User: The target is sporulation protein YabP, from Bacillota.

Target sequence: MEQKKTTGHSLTLCDREKLTLTGVTDVDAFNEEEITVITDFGELTVKGELLHVEALDLECGSMQITGKVTALFYTQHREGGGLFGRLFHG

Starting binder sequence: SSKLRKFKRTLKNIEKIIKKLERYARKSKRAQRIIKRVLDLIEELLELDEIDEELKEKLIRNMEEMAEAFKEVGERNAVSILETQIEKLKAMQ

All structures and binding outcomes here are computed predictions rather than measurements.

What does Ala78Pro do? In the binder's fourth helix, Ala78 has no steady contact with the target.

Reply: Computed binding goes up, and this design becomes the current lead. Proline makes no steady contact either, so the contacts don't explain the gain.

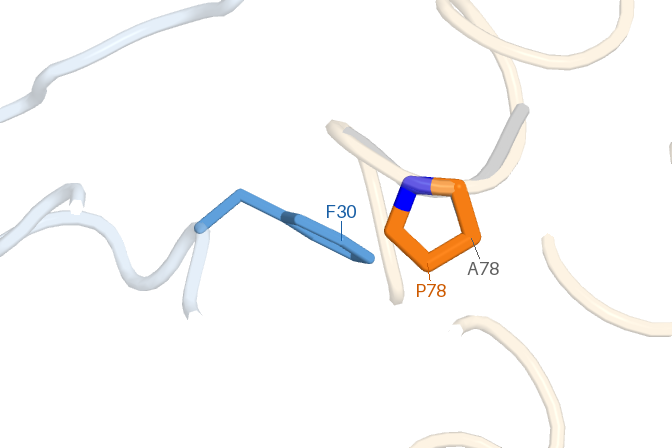
Ala78Pro beside target Phe30, with the old side chain gray, the new one orange and target residues blue. Only one of the repeated predictions is pictured each time, with dashes for its possible hydrogen bonds; a bond that most other predictions lack is treated as absent in the text.

User: What about Arg76Phe/Lys88Arg, also in helix 4? Arg76 forms a salt bridge with target Glu32, while Lys88 rests against target Asp57 and pairs with both it and Glu59.

Reply: The model finds this design far less likely to bind, so it is dropped. Arg88 keeps both salt bridges, but Phe76 only grazes target Glu32 and His52. Losing the charge pair at 76 is a plausible cause, though neither replacement is tested alone.

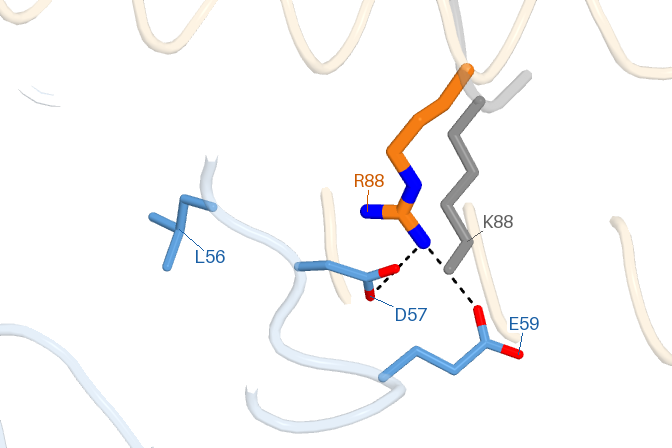
Lys88Arg with target Leu56, Asp57 and Glu59.

User: Tyr24, in helix 1, lies against target Phe30 and hydrogen-bonds to its backbone. How does Tyr24Asp fare?

Reply: It is predicted to diminish binding sharply, and the lead stays. The model cannot place this binder on the target with confidence. Aspartate probably lacks the reach and surface to cover Phe30, and it brings negative charge near target Asp28.

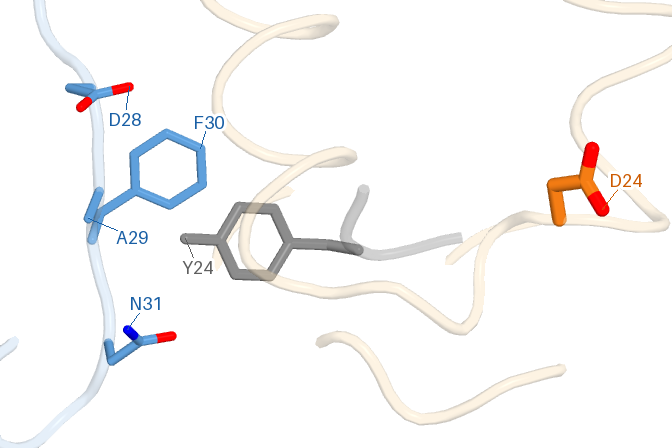
Tyr24Asp, overlaid on the earlier design's pose, with target Asp28, Ala29, Phe30 and Asn31.

User: And Glu22Met? Glu22 is in helix 1, without a lasting target contact.

Reply: This design is more likely to bind, by the model, and takes over as the current lead. Met22 also stays off the interface. Any benefit is presumably indirect, perhaps through the binder's own helix or its overall charge.

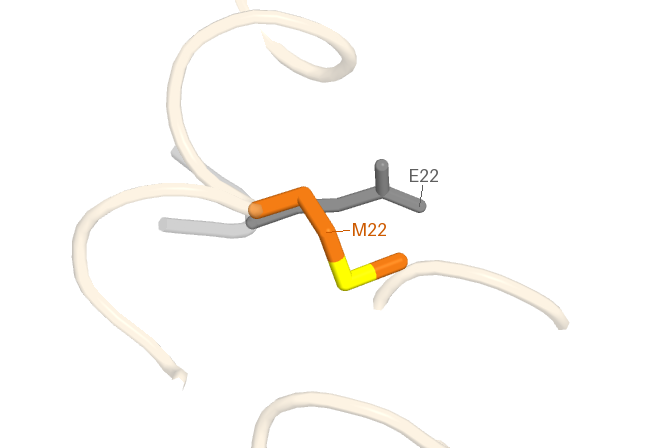
Glu22Met, with no target residue close enough to draw.

User: Asn77, in helix 4, hydrogen-bonds to the backbone of target Phe30, Leu51 and Val53, and also to His52. It nestles against Phe30, His52 and Val53. What happens with Asn77Ile?

Reply: Computed binding falls steeply, leaving the lead unchanged. Isoleucine touches target Phe30, Asn31 and Val53, but the hydrogen bonds are gone. Asparagine's amide can both donate and accept such bonds, and a hydrocarbon likely leaves those backbone groups without a partner.

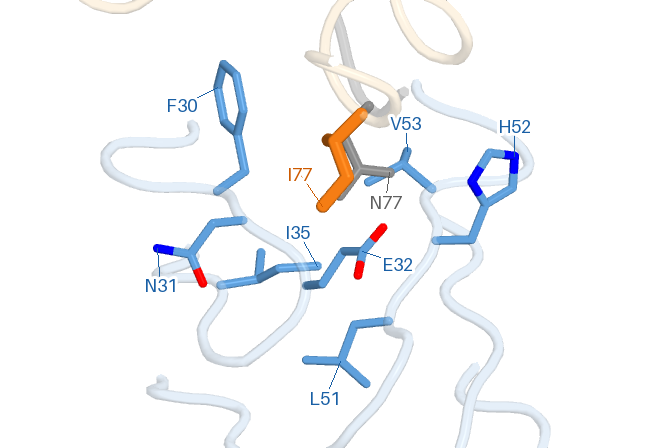
Asn77Ile among target Phe30, Asn31, Leu51, His52 and Val53.

User: Next is Arg9Trp/Gln85Ser. Arg9, in helix 1, makes a salt bridge with target Glu59, and Gln85, in helix 4, hydrogen-bonds to the backbone of target Leu56.

Reply: The pair is predicted to diminish binding greatly and is not kept. Trp9 leans on Glu59 with no charge pairing, and Ser85, perhaps too short, loses steady contact. Binder Arg76 also loses its bridge to target Glu32, and binder Asn77 its bond to target Phe30. The blame cannot be assigned to either replacement alone.

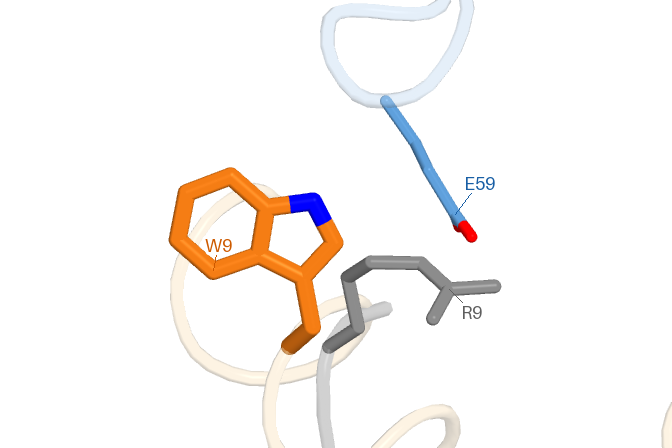
Arg9Trp beside target Glu59.

User: What of Asn77Phe, which swaps the amide bonded to target Phe30, Leu51, His52 and Val53 for a ring?

Reply: By the model, it is much less likely to bind, so Asn77 stays. The ring meets target Asn31, Ile35 and Val53 without hydrogen bonding, while binder Leu21 and Pro78 lose contact with Phe30, which the proline touches in the current lead. Its bulk may disturb the neighbors on top of removing the polar bonds.

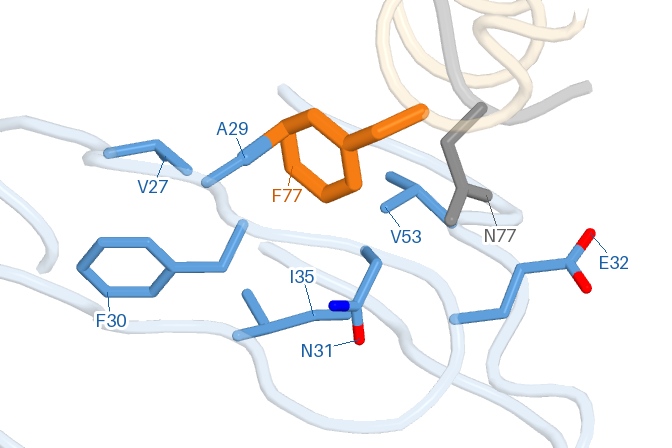
Asn77Phe with target Phe30, Asn31, Ile35 and Val53.

User: How about Arg9Tyr alone, replacing the arginine that pairs with target Glu59?

Reply: Computed binding is about the same, and the lead keeps Arg9. Tyrosine lies against Glu59, and binder Lys6 picks up a salt bridge to it. The charge at 9 seems dispensable, possibly because other binder residues can serve that glutamate.

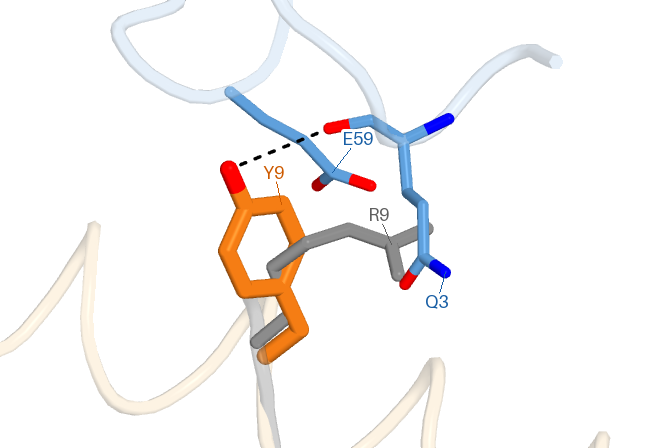
Arg9Tyr with target Gln3 and Glu59.

User: Now Lys16Arg/Thr84Ile. Lys16, in helix 1, hydrogen-bonds to the backbone of target Thr25. Thr84, in helix 4, sits against target Ala55 and Leu56.

Reply: Together they are predicted to boost binding, and both enter the current lead. Arg16 keeps the Thr25 bond and adds a salt bridge to target Asp26, while Ile84 touches only Ala55. The added charge pair could help, as could a more hydrophobic side chain over alanine, but their shares are unknown.

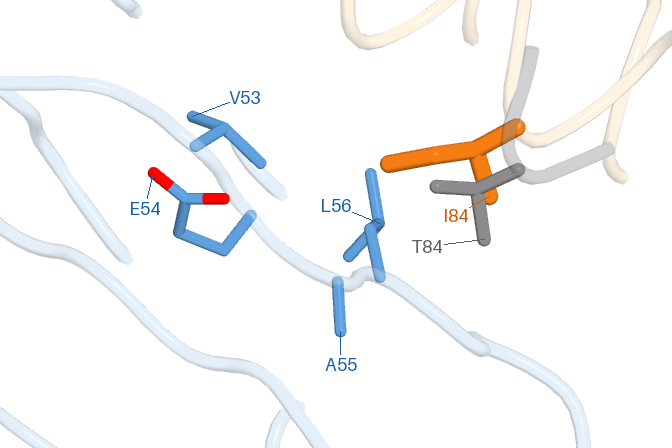
Thr84Ile with target Val53, Glu54, Ala55 and Leu56.

User: Does Ile34Leu matter? Ile34 is in helix 2 and has no regular contact with the target.

Reply: The model finds it about as likely to bind, and it is not carried forward. Leucine makes no steady contact either, and the binder seems to accommodate either of these similar hydrophobic side chains.

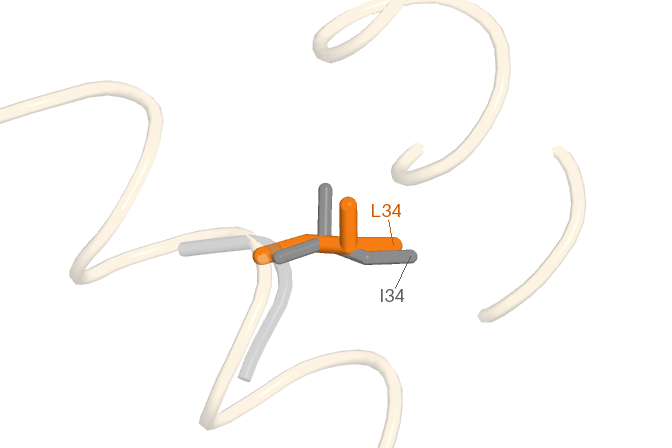
Ile34Leu, with no target residue near enough to show.

User: Binder Arg16 bonds to the backbone of target Thr25 and pairs with Asp26. What does Arg16Glu do?

Reply: Computed binding drops a long way, so arginine remains. Glutamate holds no steady contact, and binder Ile81 loses touch with target Leu56. A carboxylate cannot donate a hydrogen bond as lysine and arginine do, and Asp26 probably repels it.

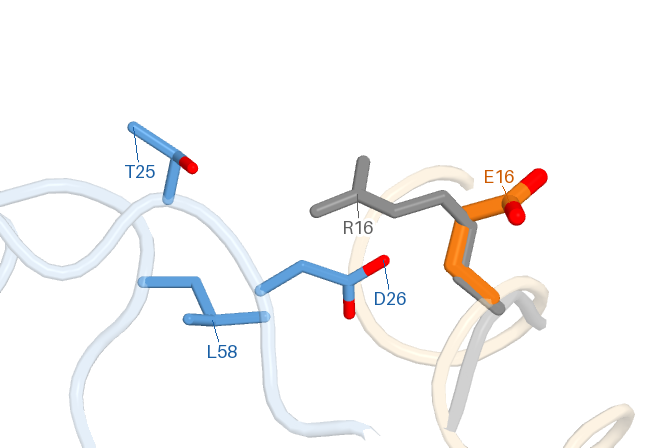
Arg16Glu with target Thr25, Asp26 and Leu58.

User: And Arg9Thr? In the current lead, Arg9 both rests on target Glu59 and forms a salt bridge with it.

Reply: Predicted binding hardly moves, and the lead is unchanged. Threonine still touches Glu59, and binder Thr10 gains a hydrogen bond to it. As with tyrosine, a neighbor may be compensating for the lost charge.

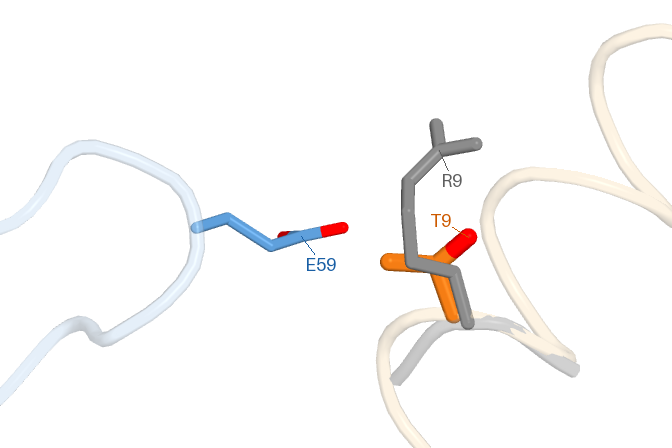
Arg9Thr beside target Glu59.

User: Lys20, in helix 1, pairs with target Asp26 and lies along Val27, Asp28 and Phe30. How does Lys20Leu do?

Reply: That design is far less likely to bind, by the model, and is set aside. Leucine retains only the Phe30 contact. Lysine appears to do double duty, with its long carbon chain covering the strand and its charged tip reaching aspartate.

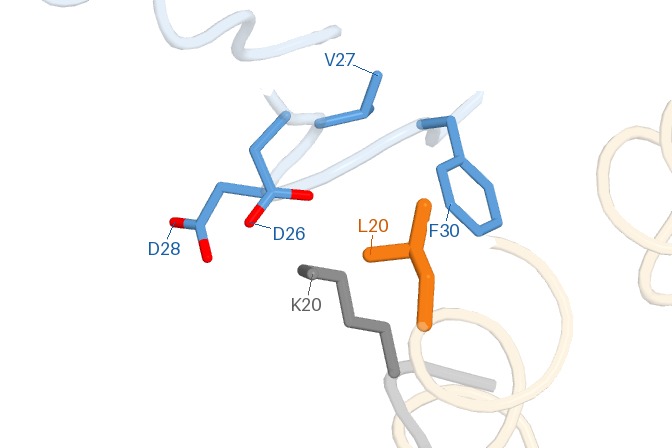
Lys20Leu with target Asp26, Val27, Asp28 and Phe30.

User: What about Asn77Trp/Lys88His? Asn77 bonds to the backbone of target Phe30, Leu51 and Val53 and touches Phe30 and His52. Lys88 bridges to target Asp57 and Glu59.

Reply: Computed binding goes down heavily, and neither is kept. Trp77 contacts Phe30 and Asn31 without the backbone bonds, and His88, usually uncharged, touches Asp57 without a salt bridge. Binder Leu21 and Tyr24 also stop packing against Phe30. This fits the earlier losses at 77, though His88 may contribute.

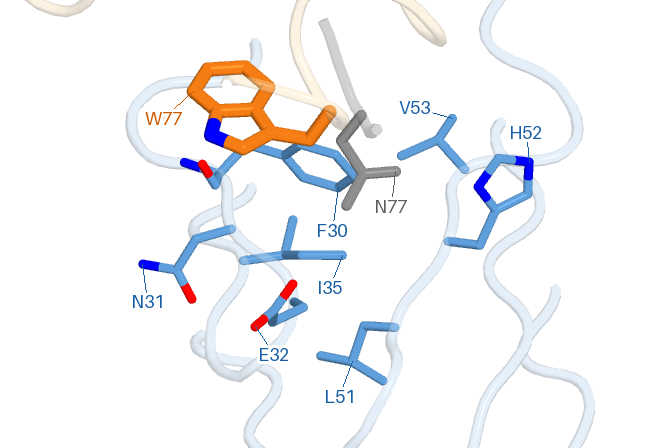
Asn77Trp among target Phe30, Asn31, Leu51, His52 and Val53.

User: Then Tyr24Lys, replacing the ring that covers target Phe30 and bonds to its backbone?

Reply: It is predicted to diminish binding, less severely than aspartate there, and Tyr24 stays. Lysine hydrogen-bonds to target Asn31 instead. Binder Arg23 loses its bond to the backbone of target Asp28, and binder Pro78 its Phe30 contact. Both replacements at 24 suggest that tyrosine's aromatic packing and hydroxyl are hard to substitute.

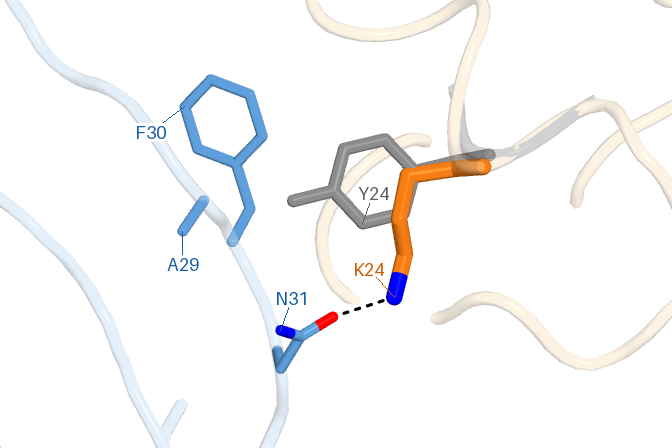
Tyr24Lys with target Ala29, Phe30 and Asn31.

User: Binder Ile84 rests on target Ala55. What happens with Ile84Arg?

Reply: The model makes it much less likely to bind, so the lead keeps isoleucine. Arginine still touches Ala55, and binder Thr10 and Asn77 even gain hydrogen bonds, to target Glu59 and His52 respectively. The contacts don't explain the drop, but a long, charged side chain may be costly on this nonpolar spot.

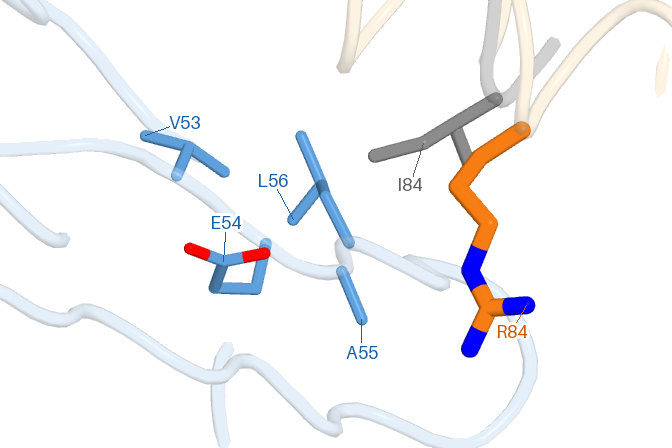
Ile84Arg with target Val53, Glu54, Ala55 and Leu56.

User: Leu21, in helix 1, presses against target Phe30. What does Leu21Met do?

Reply: Computed binding goes up, making this the current lead. Methionine keeps the Phe30 contact, and its flexible, sulfur-containing chain may fit the ring better. Farther away, binder Thr10 and Asn13 gain hydrogen bonds to target Glu59 while Arg9 loses its salt bridge, so the gain need not be purely local.

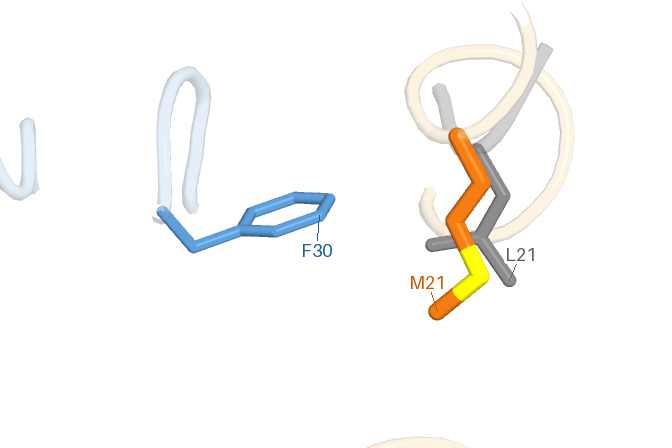
Leu21Met beside target Phe30.

User: Which design is best overall, and what does this target want from a binder?

Reply: The best carries Lys16Arg/Leu21Met/Glu22Met/Ala78Pro/Thr84Ile. It is far more likely to bind than the starting design, by the model, and its predicted interface is confident.

Final binder sequence: SSKLRKFKRTLKNIERIIKKMMRYARKSKRAQRIIKRVLDLIEELLELDEIDEELKEKLIRNMEEMAEAFKEVGERNPVSILEIQIEKLKAMQ

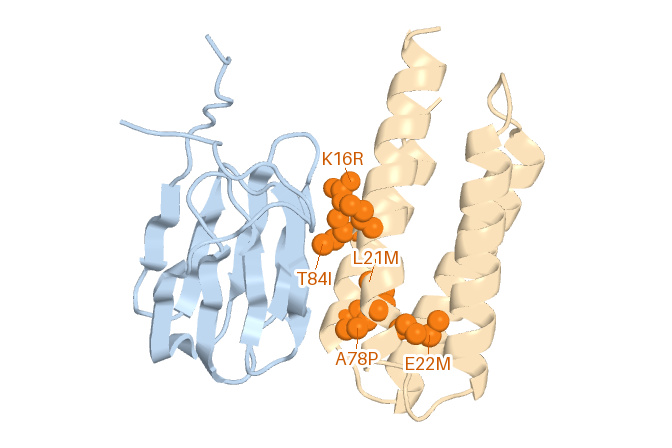
The final complex, with the target pale blue, the binder pale orange and side chains that differ from the start as orange spheres.

The predictions favor a binder whose first and fourth helices close around target Phe30. They prefer tyrosine at binder position 24 and methionine at 21, with Pro78 and Ile81 also against the ring. Asparagine at 77 supplies hydrogen bonds to the backbone of target Phe30, Leu51 and Val53, and isoleucine suits position 84, over target Ala55.

Around that core, the favored design meets the target's acidic residues with long, positive side chains: binder Arg16 and Lys20 at Asp26, Arg23 at Asp28, Arg76 at Glu32, and Lys88 at Asp57 and Glu59. The evidence is most direct for 16 and 20, since 76 and 88 change only in paired replacements and 23 is untested. Binder position 9 tolerates tyrosine or threonine, and the predicted gains from Met22 and Pro78 lack a clear explanation.

The predictions argue against hydrophobic or bulky residues at binder position 77, aspartate or lysine at 24, glutamate at 16, leucine at 20 and arginine at 84.